Mutating a minibinder against dUTP diphosphatase

The target is dUTP diphosphatase: MKLQIKKLSDDAIIPVRANETDSGLDMFTAFETTIPAHSTKIIPTSIAIQLPYGYEGQVRPRSSKSAKTKLRVQLGTIDYTYNKDVGIICDNISDQPITIPKHEKLAQLVIVPVSYCDTEEVTHFDTKHEKERGGFGSTDA

The starting binder is: GKEEKFEELKEEYKETLKELKASDMDAKFFLAYITKDEIKYIAKRFAEDLKEYFDESEIKELIYRAVNEVFPEGEPEDRKEIFERLYEAVKKQ

Folding the sequences together gives this model.
């Protein structure tokens, strides 16, 4: 399966998987930007994606960025029909403005299967599980 | 039509402009924190489409309306300064 990605400006960097089995593709900022103290900003990547049917995109924080800085990337969901600039929602939790350089690896993109299930209201669950597996109920068999 | 295209591009421009500001940022703070790269980014993104469909006065009107919609409570002089920076960057494209 290949993820279709379009650059919306010449400055954009195509998300890349640093190691073959990493869960996420590194996402890069398109330009230098500053987040004021205690503020939230949506930071463009200048890339758009076309998801395959049955999948969503997730913009996730990177552990190293969160551990080493006062920047906090919020989890973002990219729906199947979203084809515009993918934004990184980022908080600055410090008392100082933080300038994020152009092409910073600020977040990661993870592509995951998603169910478009319908919902049904019920008043009880009928579950039959082996006793040692769940401890939540017993089988009648 | 041309009027529908104007509103379409204005809405896209407005949404992009909103993405460039931090939450709860007013016009004065936007001026203090907006970078040259950000001004150039939005100009590069929209200049071709704006110039294809609209003349100079229409482009000014589009950007001016977008600025006022993003900063409806901003001081007139701050909104005017934001508009001038944004328009000049489009003009230079």
């Amino acid at each position: 399966m290949k993820l279709q990605i379009k650059k919306l400006s010449d400055d954009a960097i195509i998300p890349v998987r640093a190691n073959e089995t990493d869960s996420g593709l590194d996402m890069f900022t398109a330009f230098e930007t500053t987040i004021p103290a205690h503020s939230t900003k949506i930071i463009p990547t200048s890339i758009a994606i076309q998801l395959p049917y049955g999948y969503e995109g997730q913009v996730r924080p990177r552990s190293s960025k969160s551990a080493k800085t006062k920047l906090r990337v919020q989890l973002g969901t990219i729906d199947y029909t979203y084809n515009k600039d993918v934004g990184i929602i980022c908080d600055n939790i410090s008392d100082q403005p933080i300038t994020i350089p152009k092409h910073e690896k600020l977040a990661q993109l993870v592509i995951v299967p998603v169910s478009y299930c319908d919902t049904e209201e019920v008043t009880h669950f009928d579950t039959k599980h082996e006793k040692e597996r769940g401890g939540f109920g017993s089988t009648d068999a | 039509g041309k009027e529908e295209k104007f509103e379409e591009l204005k809405e896209e421009y407005k949404e992009t402009l909103k993405e460039l500001k931090a939450s709860d940022m007013d016009a004065k703070f936007f001026l203090a924190y907006i970078t040259k790269d950000e001004i150039k980014y939005i100009a590069k993104r929209f200049a071709e489409d704006l110039k294809e469909y609209f003349d100079e006065s229409e482009i000014k009107e589009l950007i001016y309306r977008a600025v006022n919609e993003v900063f409806p409570e901003g001081e007139p002089e701050d909104r005017k300064e934001i508009f001038e920076r944004l328009y000049e960057a489009v003009k230079k494209q």

All structures and effects on binding described here come from computation, not from measurement.

1. Q: The starting design, our first reference, has no reliable pose on the target. What follows from A to G at loop position 22 and D to L at position 37 in helix 3? A: The model rates the variant less likely to bind. It too lacks a reliable pose, so no contacts explain why.

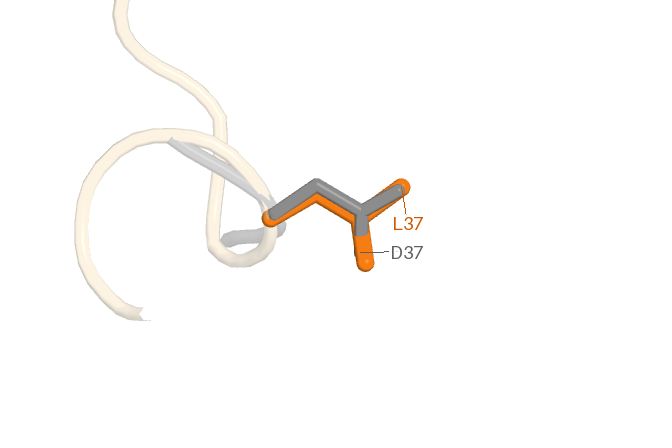
D to L at 37, old binder overlaid on the new pose, with the old side chain gray, the new orange, and no target residue (blue in close-ups) near enough to draw. In every panel, a dashed line is a polar contact in that particular model; the text goes by what most predictions agree on, which may be fewer bonds.

2. Q: What about E to L at position 19 in helix 1, S to A at loop position 23, and E to K at position 38 in helix 3? A: Predicted binding is less likely, and placement remains too uncertain to suggest a cause.

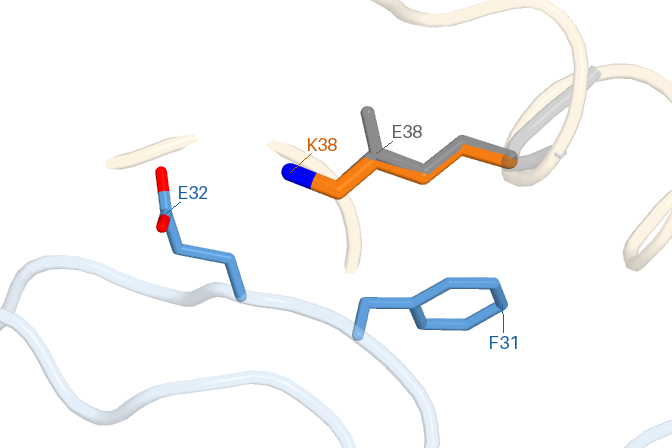
E to K at 38 near target F31 and E32, old binder overlaid on the new pose.

3. Q: How does D to L at position 37 fare alongside K to T at loop position 21? A: By the model, this pair is less likely to bind, again with no dependable pose to interpret.

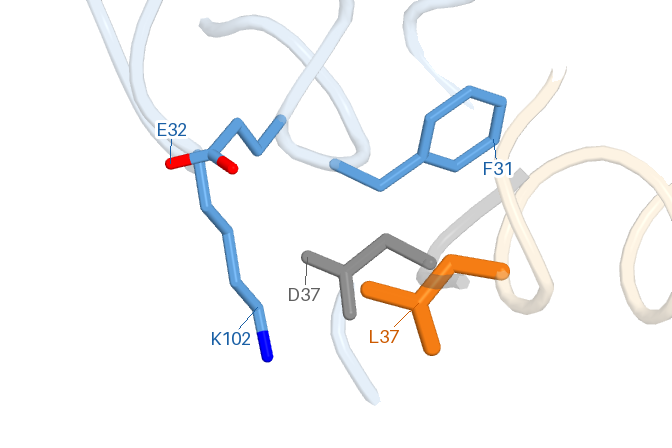
D to L at 37 near target F31, E32 and K102.

4. Q: What does E to M at position 19 do alone? A: Binding becomes more likely in the model, and this variant is now the reference. M19 rests against target I42 and P44. That nonpolar patch probably suits methionine better than charged glutamate. Leucine here did not rescue trial 2, but two other mutations accompanied it.

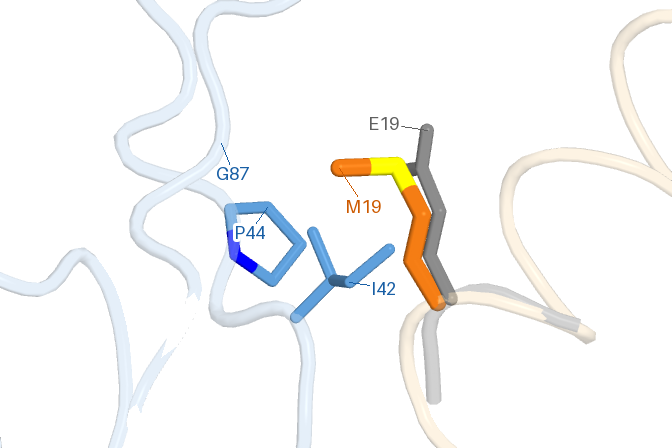
E to M at 19 near target I42, P44 and G87.

5. Q: Binder S23 hydrogen-bonds to the backbone of target T40, partly through its own backbone. What happens with S to P at position 23? A: The design is predicted less likely to bind. P23 touches T40 without those bonds, and binder A22 loses contact with target P36. Proline has neither a backbone NH nor a hydroxyl, which probably spoils pairing with this target strand.

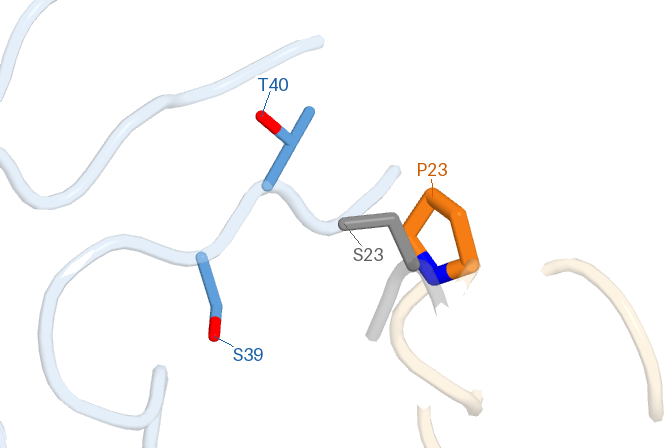
S to P at 23 near target S39 and T40.

6. Q: In helix 1, L20 touches target F31 and P44, and its backbone bonds to target K41. In helix 3, K44 forms a salt bridge with target D11. What of L to M at position 20 with K to R at position 44? A: The model finds binding more likely, so both are kept. M20 retains F31 and the bond but loses P44. R44 preserves the bridge, though near positively charged target K102, and binder Y41 gains contact with D11. A better fit around D11 may contribute, but neither mutation is tested alone.

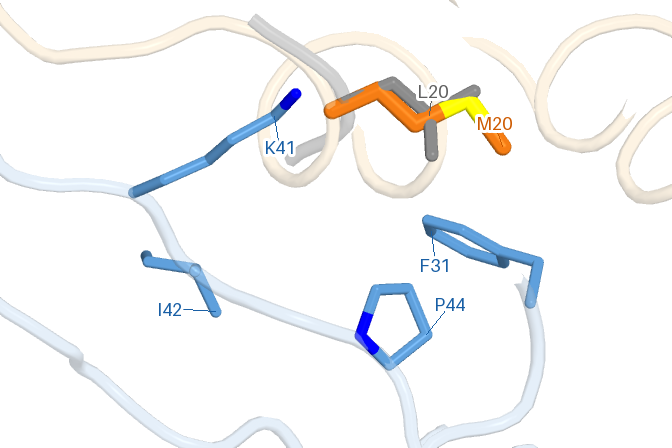
L to M at 20 near target F31, K41, I42 and P44.

7. Q: Binder K21 only grazes target T40 and K41. What comes of K to W at position 21? A: Computed binding is less likely. W21 lies against K41, but binder S23 loses its bonds to T40, and binder Y33 leaves target T34. Replacing the lysine may disturb the loop's shape.

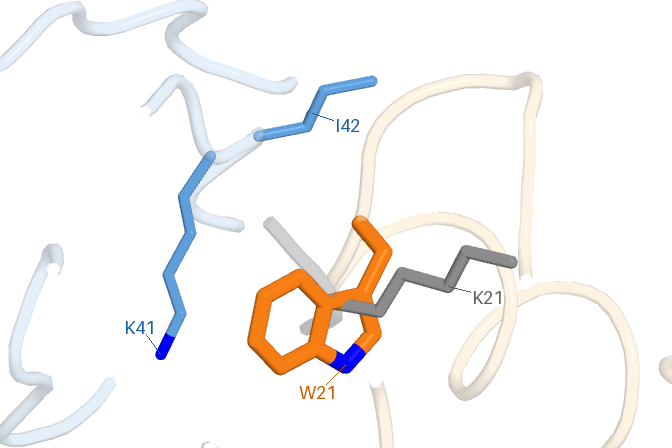
K to W at 21 near target K41 and I42.

8. Q: Binder M19 touches target I42 and P44, pairing backbones with I42, while A22 touches target P36 and K41. Binder E38 contacts target F31, hydrogen-bonds to target T33 and forms a salt bridge with K41. What if we combine M to F at position 19, A to D at position 22 and E to V at position 38? A: The result is far less likely to bind, by the model. No reliable pose survives. Losing E38's polar bonds is one plausible cause, though any of the three could be responsible.

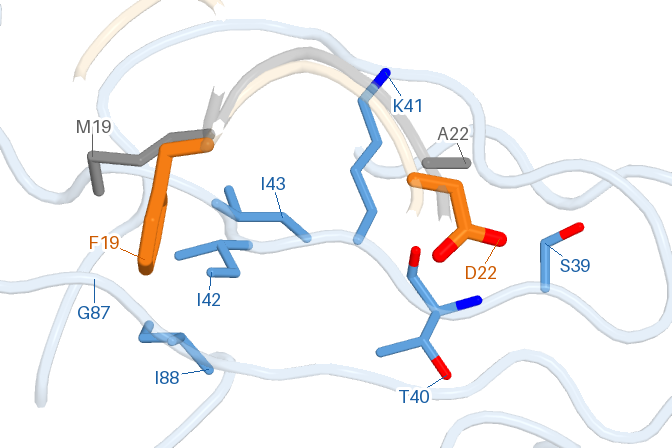
M to F at 19 and A to D at 22, overlaid on the reference pose, with nearby target residues including T40, K41 and I42.

9. Q: Returning to the lightly engaged K21, what does K to E at position 21 do? A: In the model, binding becomes far less likely and the pose uncertain. Lysine's sparse contacts do not explain this. Since tryptophan also does worse, its charge or influence on the loop may matter.

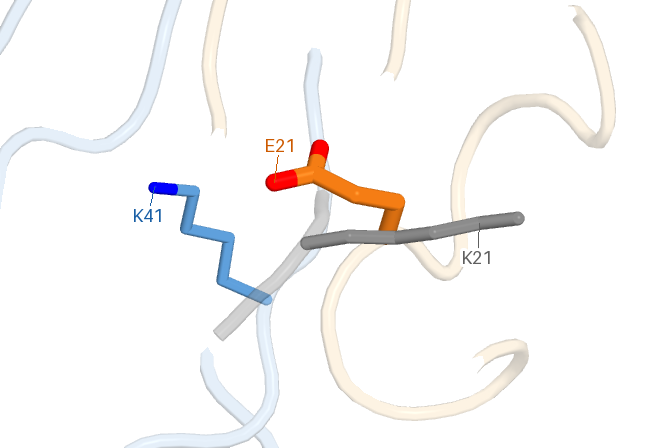
K to E at 21 near target K41.

10. Q: Binder E38 bonds to target T33 and K41. How does E to H at position 38 compare? A: It is far less likely to bind, the model says. H38 touches target F31 and K41 and bonds to target I42's backbone. The pose shifts: binder E15 and Y33 gain contacts, but M19 stops packing against I42 and S23 loses its bonds to target T40. Mostly neutral histidine probably cannot replace glutamate's anchoring salt bridge.

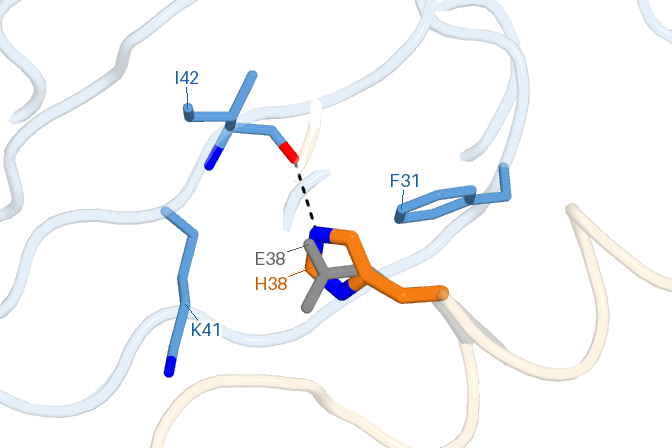
E to H at 38 near target F31, K41 and I42, old binder overlaid on the new pose.

11. Q: In helix 2, Y33 lies against target T34, P36 and P97. What follows from Y to F at position 33 with E to T at position 38? A: Predicted binding is far less likely, with no trustworthy pose. Removing the acid at 38 is the likelier cause, given trial 10, though tyrosine's hydroxyl could matter too.

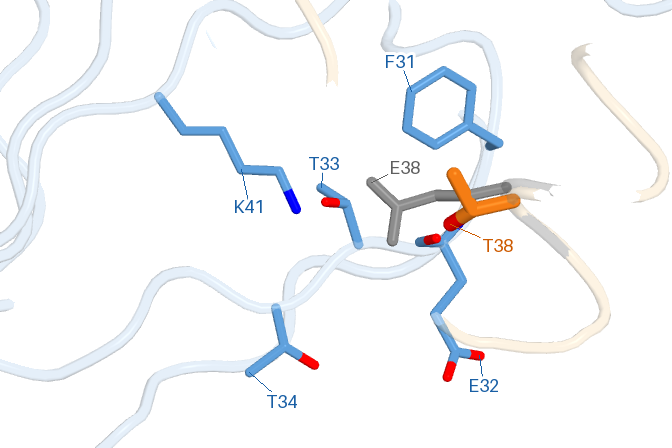
E to T at 38, overlaid on the reference pose, with nearby target residues including F31, T33 and K41.

12. Q: In helix 3, R44 pairs with target D11 and R45 touches target L8. What about R to A at position 44 and R to G at position 45? A: The model judges this less likely to bind. Neither new residue holds a contact. Binder M20 gains target P44, but T35 and D37 lose their bonds to target E32's backbone, and T35 leaves target T33. The long arginines probably help seat the helix.

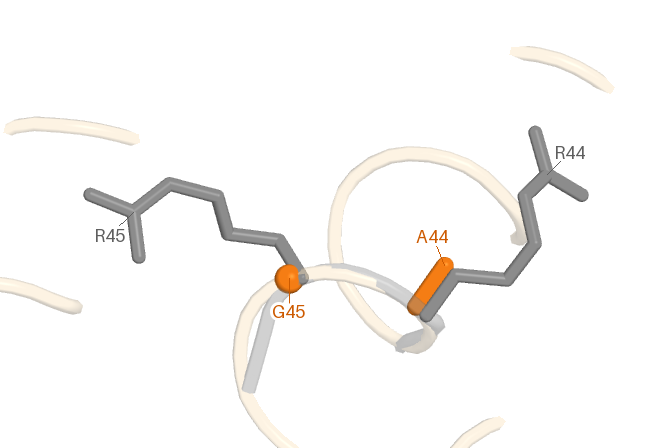
R to A at 44 and R to G at 45, old binder overlaid on the new pose, with no target residue in range.

13. Q: Binder M19 and M20 cover target F31, I42 and P44, and loop residue M25 touches target P36. What comes of M to Q at position 19, M to W at position 20 and M to G at position 25? A: Together they make modelled binding far less likely, and placement becomes unreliable. Added polarity, extra bulk or the missing side chain could each upset nonpolar packing.

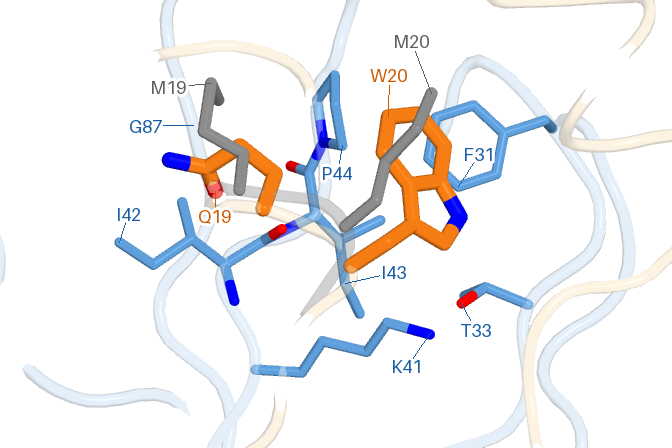
M to Q at 19 and M to W at 20, overlaid on the reference pose, with nearby target residues including F31, I42 and P44.

14. Q: With Y33 against target T34, P36 and P97, what does Y to W at position 33 do? A: The variant is about as likely to bind, by the model, so the reference stays. W33 touches the same residues, and binder E15 gains a salt bridge with target K84. Either aromatic side chain seems to suit the prolines.

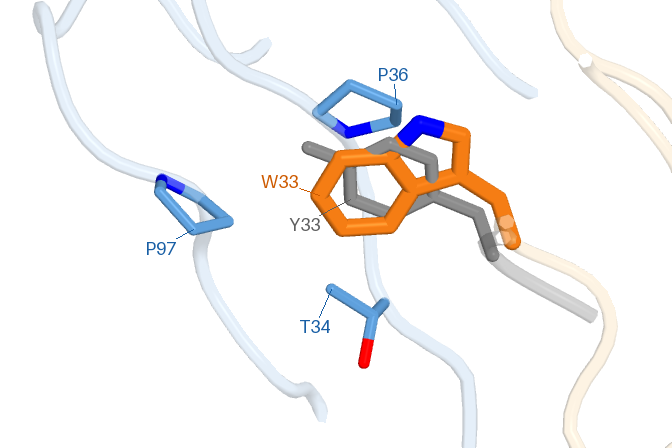
Y to W at 33 near target T34, P36 and P97.

15. Q: Neither T16 in helix 1 nor A43 in helix 3 steadily touches the target. What of T to I at position 16 with A to G at position 43? A: The pair is predicted more likely to bind and joins the reference. I16 reaches target D85, while G43 makes no lasting contact. The added packing may help, but the two effects are not separated.

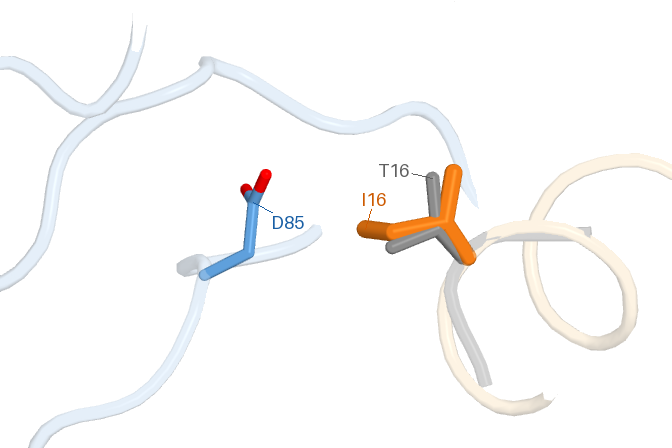
T to I at 16 near target D85.

16. Q: Binder A32, E48 and Y87, in helices 2, 3 and 5, lack steady target contacts. What happens with A to K at position 32, E to S at position 48 and Y to F at position 87? A: Binding is more likely, by the model, and all three are kept. None gains a steady contact, and binder Y41 leaves target A30, so the contacts do not explain the gain.

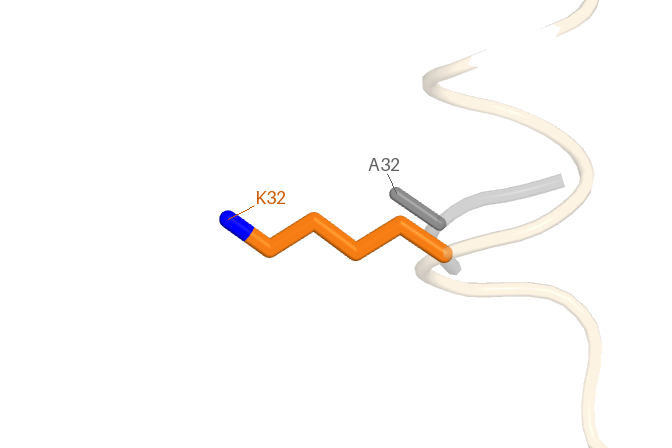
A to K at 32, with no target residue in range.

The best design, from trial 16, is predicted far more likely to bind than the start: GKEEKFEELKEEYKEILKMMKASDMDAKFFLKYITKDEIKYIGRRFASDLKEYFDESEIKELIYRAVNEVFPEGEPEDRKEIFERLFEAVKKQ

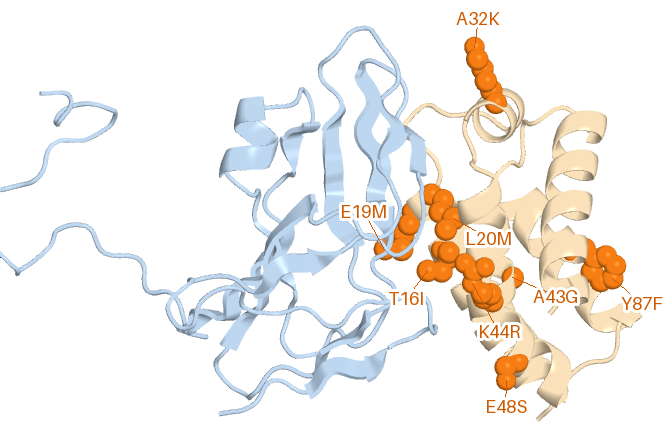
The final complex, target pale blue and binder pale orange, with side chains that differ from the start as orange spheres.

The predictions favor nonpolar side chains along helix 1, with methionines at 19 and 20 against target F31, I42 and P44, and possibly isoleucine at 16. Methionine at 19 has the clearest evidence. They also favor serine at 23 pairing with target T40, tyrosine or tryptophan at 33 against the target's prolines, and especially glutamate at 38 for target T33 and K41. Around these, the modelled binder uses E15 and R44 for salt bridges with target K84 and D11, T35 and D37 to hold target E32's backbone, and Y41 to hydrogen-bond with target S46 and D85.

The predictions argue against replacing E38, putting proline at 23, shortening both arginines at 44 and 45, or trading K21 for tryptophan or glutamate, however little that lysine touches the target.